# Editing an antibody against a DUF4314 domain

An arginine just behind the N-terminal methionine marked one edge of the binding site on this DUF4314 domain-containing protein from unclassified Eubacteriales. Beside it lay acidic and aromatic loop residues, a helix and short strands. All structures here were modelled, so every effect on binding is a prediction rather than a measurement.

Target: MRFPSEKAVEALRKQYPVGARVELVHMDDQYSKLKPGDRGYVEHIDDAGGLHVRWDSGSGLALDFFEDSYRLVTAEELEAEKAQAEQTQEENEDEDELEL

Starting antibody Fv: VH: EVKLHQSGAELVNPGASVKISCKAPGYTYEVNFIEWVKQRPGHGLEWIGEILVFAGIANYNEKFKDKATFTADTSSNTAYMQLSSLTSDDSAVYYCAKGSAKYWGQGTTVTVSS VL: DIELTQSPSSMYASLGERVTITCKASQDIYNKLNWFQQKPGKSPKTLIYHASNLMDGVPSRFSGSGSGQDYSLIISSLEFEDMGIYYCLQSVEVPLTFGGGTKLELK

The two are predicted to dock like this:
Amino acid sequence: MRFPSEKAVEALRKQYPVGARVELVHMDDQYSKLKPGDRGYVEHIDDAGGLHVRWDSGSGLALDFFEDSYRLVTAEELEAEKAQAEQTQEENEDEDELEL
Amino acid sequence: EVKLHQSGAELVNPGASVKISCKAPGYTYEVNFIEWVKQRPGHGLEWIGEILVFAGIANYNEKFKDKATFTADTSSNTAYMQLSSLTSDDSAVYYCAKGSAKYWGQGTTVTVSS
Amino acid sequence: DIELTQSPSSMYASLGERVTITCKASQDIYNKLNWFQQKPGKSPKTLIYHASNLMDGVPSRFSGSGSGQDYSLIISSLEFEDMGIYYCLQSVEVPLTFGGGTKLELK
Repeated sequence: MRFPSEKAVEALRKQYPVGARVELVHMDDQYSKLKPGDRGYVEHIDDAGGLHVRWDSGSGLALDFFEDSYRLVTAEELEAEKAQAEQTQEENEDEDELEL
Repeated sequence: EVKLHQSGAELVNPGASVKISCKAPGYTYEVNFIEWVKQRPGHGLEWIGEILVFAGIANYNEKFKDKATFTADTSSNTAYMQLSSLTSDDSAVYYCAKGSAKYWGQGTTVTVSS
Repeated sequence: DIELTQSPSSMYASLGERVTITCKASQDIYNKLNWFQQKPGKSPKTLIYHASNLMDGVPSRFSGSGSGQDYSLIISSLEFEDMGIYYCLQSVEVPLTFGGGTKLELK
């Protein structure tokens, strides 16, 4: 069975630490409901180089070291996400007040 | 869409070296493996090895470990293969590929003159 | 190294004919087998990944089957554009290895 080197797994763990925000770039899995652009948080990287992610969608699907592509969400993109989340929460709070 | 673009054809002298590039559109620090494949008439296709681009970490087919050297430029998301001590046996078309050879570059023809 | 043996090495077929190409592995490869087509002077084009999954944009007349050591590529109704050389590739262990190819020519 094809496995990454220990050096490659170590490099991956250094670049993608636990809690890092990641985005799916490419996956050839016709049964997965994940799509490019989906985001999650790194939970861990196993010894086979599999990236275990808590996806925003609720999926627990791990990404394959050799065949899947993913990236870190940038600091600028993180700020954009925070701004959008605050806007969405503000809208939800307004709806709840109207229902009261 | 995955598109791999390779550098142009090379005509080189025996004993020289040549360096082939493979550019994949993508993000800095994207997790990407680029694989290198040799094709010669009568010898089929041979996997030379692969490189993890963002880290510059290579894994070679034992057959090619003294022939090929892989490097990468993370900022341009570009992989390189250098072939050393060229002989007529190194005349071939060289492909880069991605995703366990699902996506292929256009190929780079290397011709070692006699 | 895992050896992949393709059959036939070459064949002639007529338009509309069903074509079957086989690939036998020297050991179990757990469906980690890809099929690709190569036309003269062109780069490879992957048709099938992981034994049976069709790549995006590949016509539905192509299909893959098999498991263990025995795999097949099937063209349900041959088209003129299907001429070329077909290869199998295993990715279950390094080095990745290729079949010897099957040249498909129009009768």

Heavy- and light-chain residues carry H: and L:, target residues have no prefix, and numbering is sequential along each chain. Each mutant was compared with the parent sequence, the best design up to that point.

## G to E at position H:99, L to M at L:96

H:G99 in CDR-H3 grazed F66 and E67, while L:L96 lay against R2. With both edits introduced, predicted binding weakened. The glutamate hydrogen-bonded to H26 but sat near D28, probably repelling it. The methionine let go of R2, and H:K102 lost its salt bridge to E67.

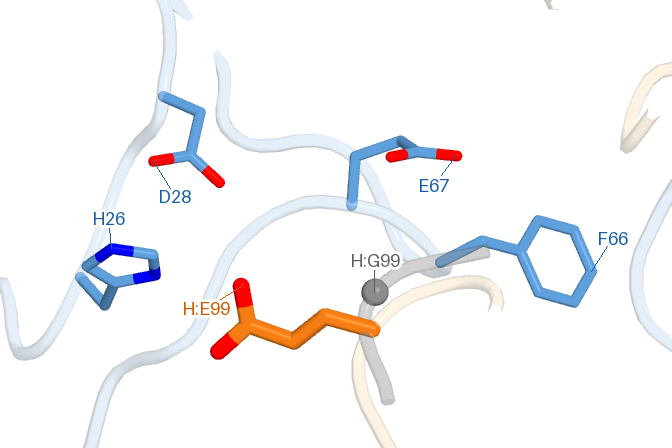
G to E at H:99 near H26, D28 and E67, with old side chain gray, new orange and target blue. Only one of the repeated predictions is pictured each time, with dashes for its possible hydrogen bonds; the text counts only contacts that most of the models share.

## Y to R at position H:27, E to P at H:30, I to V at H:57

In CDR-H1, H:Y27 rested on V25 and R71, and H:E30 touched V25 and hydrogen-bonded to S69. H:I57 covered K7 and A8. This binder was predicted to underperform the parent sequence. Valine kept its contacts, but proline lost the hydrogen bond, and arginine, though paired with E77, brought like charge beside R71. Either could have hurt.

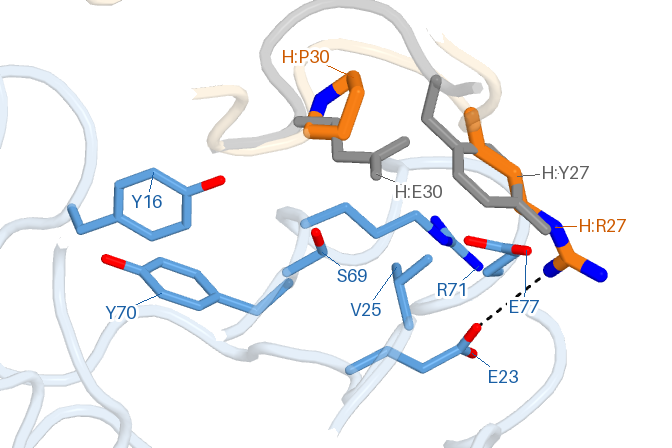
Y to R at H:27 and E to P at H:30, with V25, S69, R71 and E77.

## S to T at position L:91, V to S at L:94

In CDR-L3, L:S91 brushed R2 and E67, and L:V94 leaned on R2. Bearing these edits, the binder was predicted to bind more strongly, and it became the parent sequence. Both new residues only skimmed R2, and H:S100 lost its hydrogen bond to E67, so the contacts did not explain the gain.

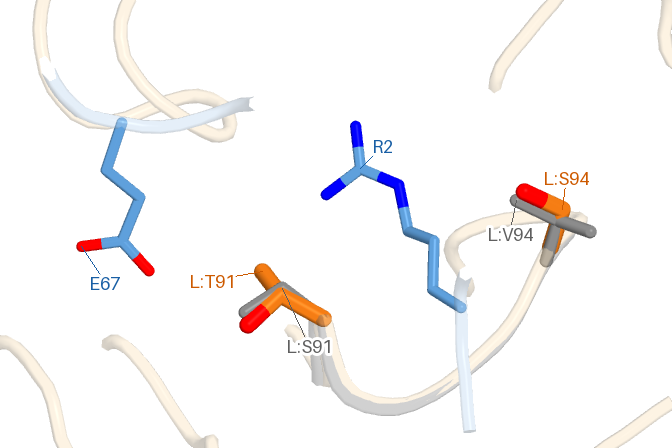
S to T at L:91 and V to S at L:94, with R2 and E67.

## A to R at position H:55, S to G at H:100, Y to H at H:103

H:A55 grazed A11. In CDR-H3, H:S100 hydrogen-bonded to R2 and touched E67, while H:Y103 packed against and hydrogen-bonded to H26 and D28. What these edits produced was much weaker predicted binding. The antibody could not be placed reliably, so I can only suspect the missing CDR-H3 hydroxyls.

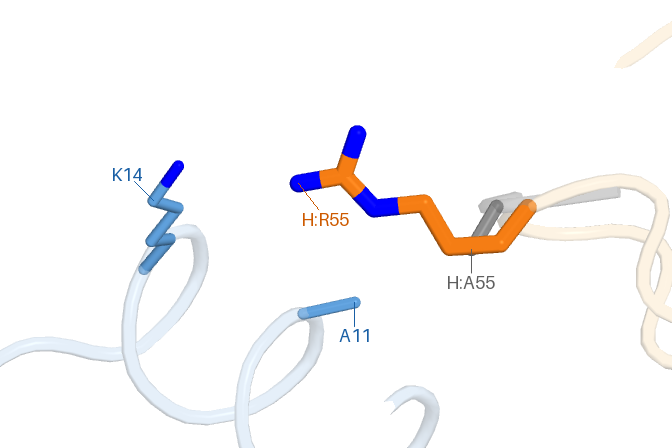
A to R at H:55, with A11 and K14.

## F to Y at position H:54, Y to H at L:30

H:F54 in CDR-H2 lay across helix residues A11, L12 and Q15, and L:Y30 touched M1. My reading of the prediction was that this pair weakened binding sharply. Tyrosine hydrogen-bonded to Q15 and the A11 backbone but left L12, and histidine released M1. Polar bonds may have been a poor exchange for nonpolar packing.

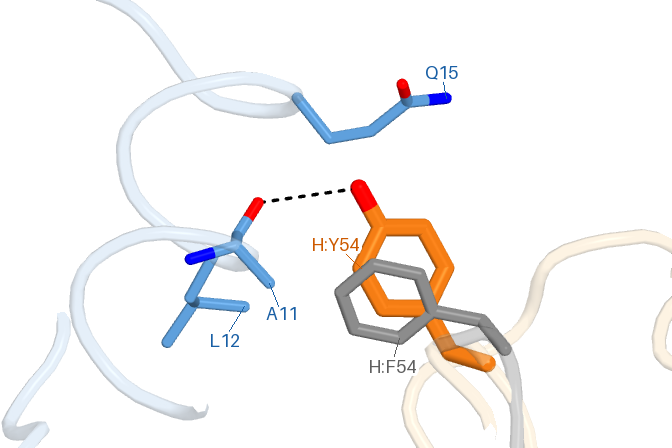
F to Y at H:54, with A11, L12 and Q15.

## Y to L at position H:29

H:Y29 rested on Q15 and bonded through its backbone to Y16. The leucine mutant showed essentially unchanged predicted binding and was set aside. It kept the backbone bond without touching Q15, suggesting that the ring added little.

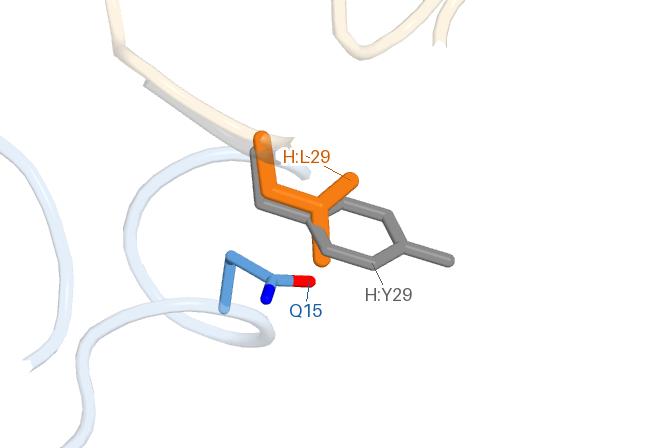
Y to L at H:29, with Q15.

## E to G at position H:30, G to N at H:99, Y to L at L:30

H:E30 engaged V25 and S69, H:G99 skimmed F66 and E67, and L:Y30 met M1. When these edits went in, modelled binding weakened. Leucine retained M1, and asparagine hydrogen-bonded to S69 and the E67 backbone. Glycine, however, gave up the glutamate's contacts and may have loosened CDR-H1, since H:Y27 also left R71.

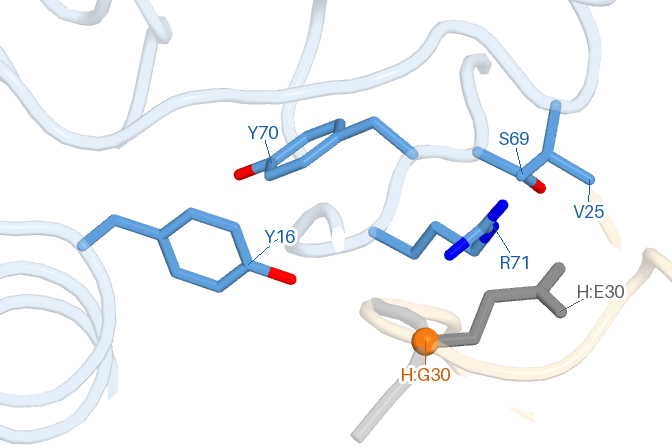
E to G at H:30, with V25, S69 and R71.

## Y to N at position H:27, Y to P at L:30, M to L at L:55

H:Y27 covered V25 and R71, L:Y30 touched M1, and L:M55 in CDR-L2 hardly reached D28. This binder roughly matched the parent sequence in predicted strength and was not kept. Asparagine only grazed R71, proline left M1, and H:E30 lost S69, while leucine settled against D28. Either the lost contacts were dispensable or leucine compensated.

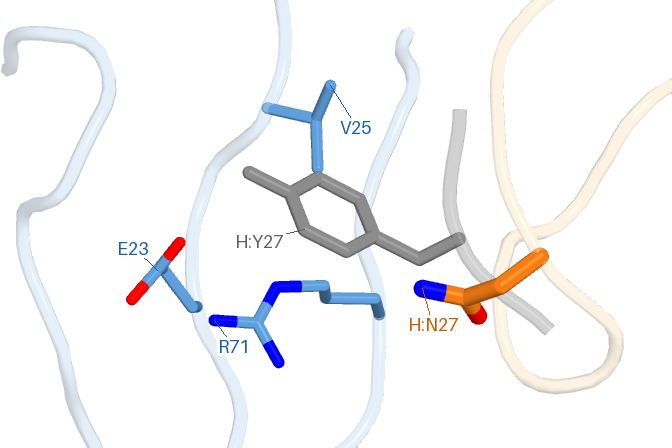
Y to N at H:27, with E23, V25 and R71.

## Y to D at position H:27, Y to S at H:29, L to V at H:52

The tyrosines met V25, R71, Q15 and Y16, and H:L52 in CDR-H2 touched A8. With these edits, the binder was expected to bind less strongly. Aspartate formed a salt bridge with R71 and serine kept the Y16 backbone bond, but valine met F65 instead of A8. H:I57 also left A8, so thinner helix packing perhaps outweighed the charge pair.

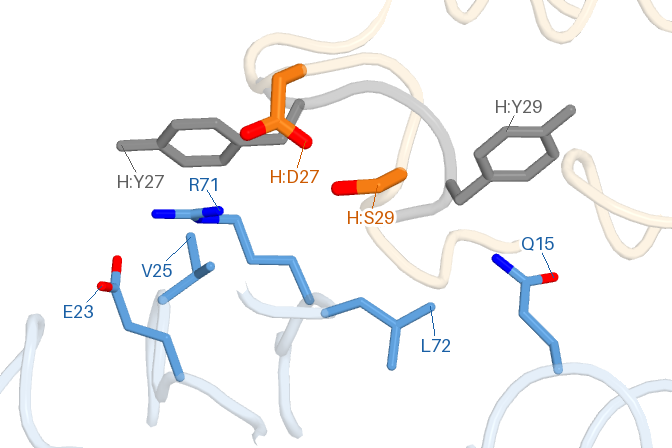
Y to S at H:29 and Y to D at H:27, with Q15, V25 and R71.

## V to Y at position H:31, I to W at H:57, S to Y at L:94

H:V31 nestled among L12, Y16 and Y70, pairing backbones with Y70. H:I57 covered K7 and A8, and L:S94 skimmed R2. The result was far weaker predicted binding. Tryptophan added S5 and L:Y94 reached R2, but H:Y31 moved to D68 and S69, losing the backbone pairing. Its ring was probably too large for the pocket.

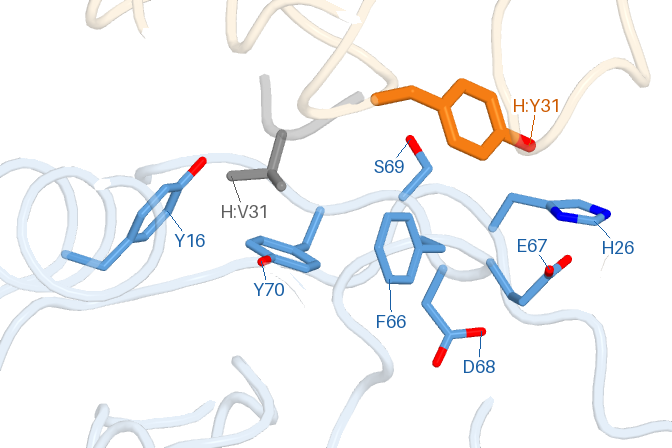
V to Y at H:31, with Y16, D68, S69 and Y70.

## Y to F at position H:27, V to T at H:31, L to I at H:52

H:Y27 lay on V25 and R71, H:V31 occupied its pocket, and H:L52 touched A8. I took the prediction to mean that these edits weakened binding. Phenylalanine made no lasting contact, and isoleucine traded A8 for F65. Threonine kept Y16 and Y70 but lost L12, perhaps because a hydroxyl suited that nonpolar spot poorly.

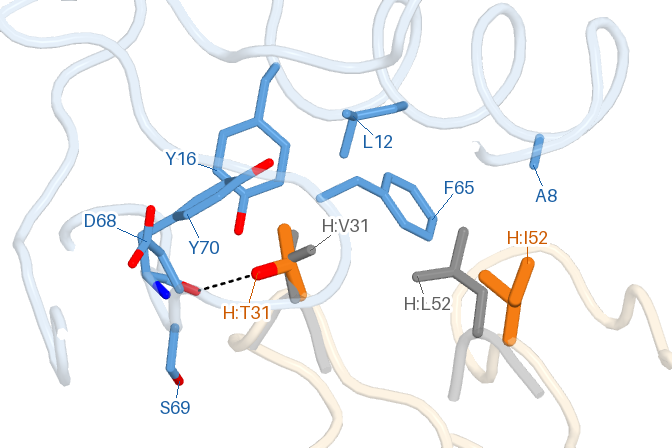
V to T at H:31 and L to I at H:52, with A8, L12, F65 and Y70.

## V to I at position H:31, N to Q at H:32, G to L at H:99

H:V31 met L12, Y16 and Y70, whereas H:N32 only brushed S69, and H:G99 only F66 and E67. This mutant showed improved predicted binding and became the parent sequence. Isoleucine held the pocket and made a backbone bond to S69, glutamine had no stable partner, and leucine packed against H26 and D68. H:S100 gained hydrogen bonds to E67 and the F66 backbone. Better filling seemed likely, though no edit was isolated.

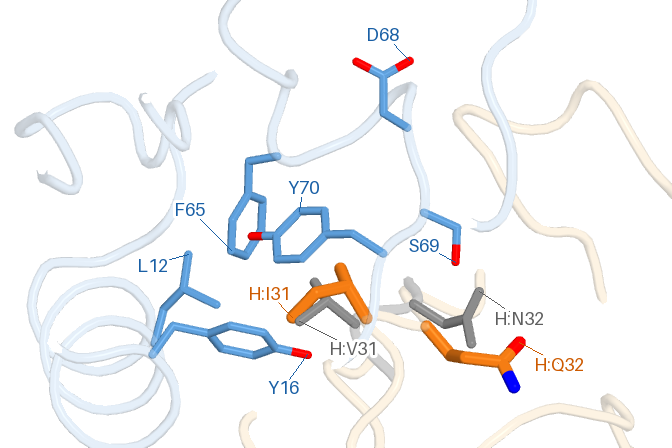
V to I at H:31 and N to Q at H:32, with L12, Y16, S69 and Y70.

## Y to W at position H:29, Y to V at L:49

H:Y29 met Q15 and Y16. L:Y49, in the framework, lay against D28 and hydrogen-bonded to its backbone. Once these edits were introduced, predicted binding fell. Tryptophan preserved the old contacts, while valine scarcely reached D28 and had no hydroxyl to offer, making it the likelier cause.

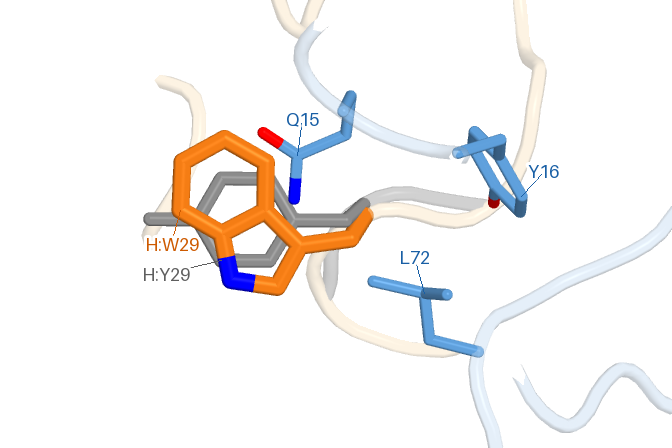
Y to W at H:29, with Q15 and Y16.

## E to I at position H:30, Y to N at L:49

H:E30 touched V25 and hydrogen-bonded to S69, and L:Y49 held D28. The binder with this pair was predicted to fall short of the parent sequence. The new side chains still touched V25 and D28, respectively, but both hydrogen bonds disappeared. Packing alone apparently did not suffice.

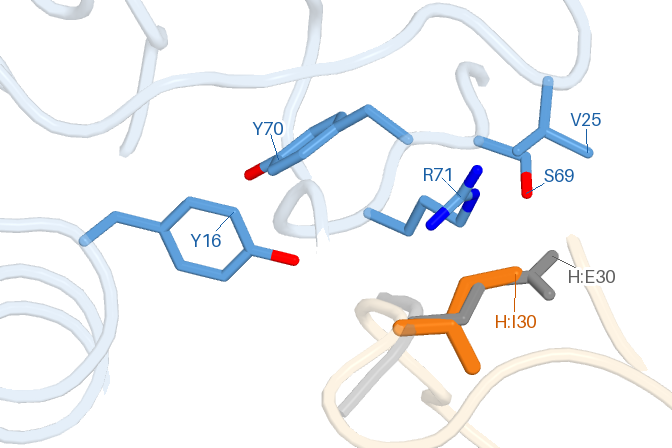
E to I at H:30, with V25 and S69.

## I to L at position H:31

H:I31 packed among L12, Y16 and Y70, with backbone bonds to S69 and Y70. Bearing leucine, the binder had about the same predicted strength, so isoleucine stayed. Leucine kept those bonds and packed on F65 and Y70, suggesting some latitude in aliphatic shape.

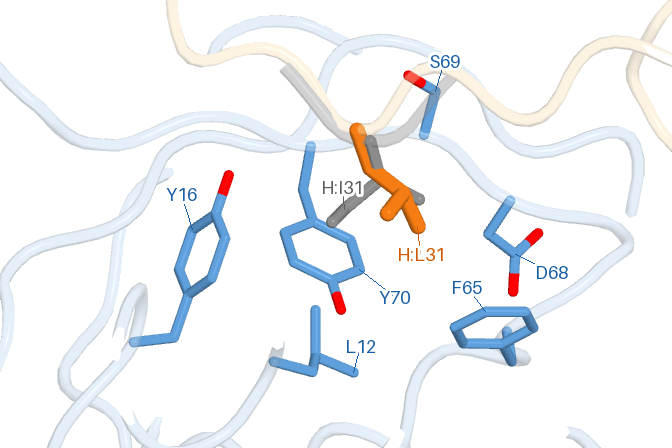
I to L at H:31, with L12, Y16, F65 and Y70.

## Y to A at position H:27, E to I at H:30, Y to I at H:103

H:Y27 and H:E30 engaged V25, R71 and S69, and H:Y103 gripped H26 and D28. What followed was a large drop in predicted binding. None of the replacements held the target, and H:Y29 shifted from Q15 and Y16 to V25 and R71. Stripping both loops probably let CDR-H1 slip.

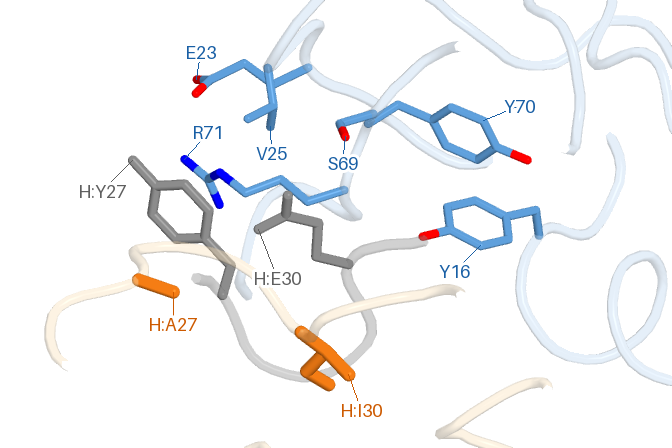
E to I at H:30 and Y to A at H:27, with V25, S69 and R71.

## F to V at position H:33

H:F33 in CDR-H1 lay against F65 and F66. By the prediction, valine strengthened binding, and it was kept. It touched the same rings, so the contacts offered no clear reason; the smaller side chain may have eased crowding.

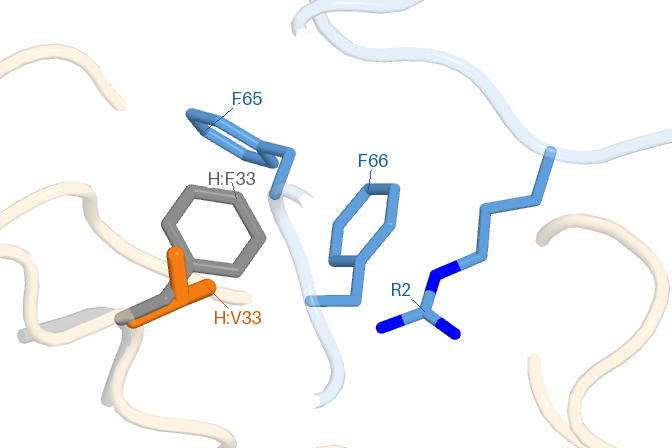
F to V at H:33, with R2, F65 and F66.

## What this target wants

The best design carried H:V33, H:I31, H:Q32, H:L99, L:T91 and L:S94. It was predicted to bind far better than the start, with a confidently modelled interface.

Final sequence: VH: EVKLHQSGAELVNPGASVKISCKAPGYTYEIQVIEWVKQRPGHGLEWIGEILVFAGIANYNEKFKDKATFTADTSSNTAYMQLSSLTSDDSAVYYCAKLSAKYWGQGTTVTVSS VL: DIELTQSPSSMYASLGERVTITCKASQDIYNKLNWFQQKPGKSPKTLIYHASNLMDGVPSRFSGSGSGQDYSLIISSLEFEDMGIYYCLQTVESPLTFGGGTKLELK

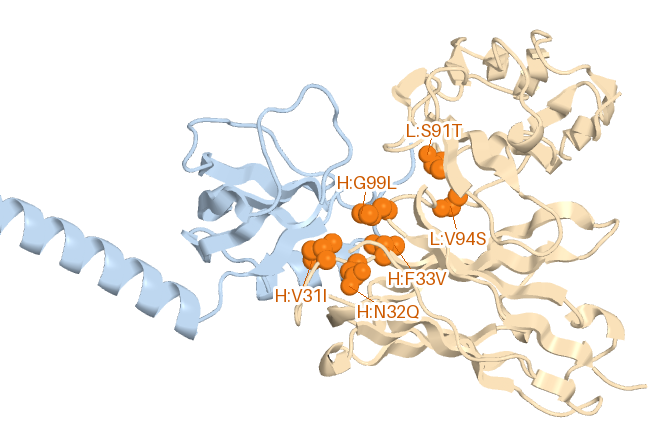
The final complex, target pale blue and binder pale orange, with changed side chains as orange spheres.

The predictions favored aliphatic side chains at the centre: isoleucine or leucine at H:31, paired by backbone with Y70, and valine at H:33 against F65 and F66. Leucine at H:99 belonged to an improved mutant, while H:F54 and H:L52 covered the helix.

Around that core, the favored design paired H:E35 and H:E50 with R2, and H:K102 with D28 and E67, although these residues were never edited. H:Y103 and L:Y49 supplied rings and hydrogen bonds near D28, H:S100 bonded to R2 and E67, and H:E30 to S69. H:27, H:29 and L:30 tolerated some replacements.

The predictions argued against a bulky or polar residue at H:31, a hydroxyl on H:F54, like charges beside D28 or R71, and replacing H:E30, H:Y103 or L:Y49. Each of those warnings rests on mutants with several edits, so the blame remains an inference.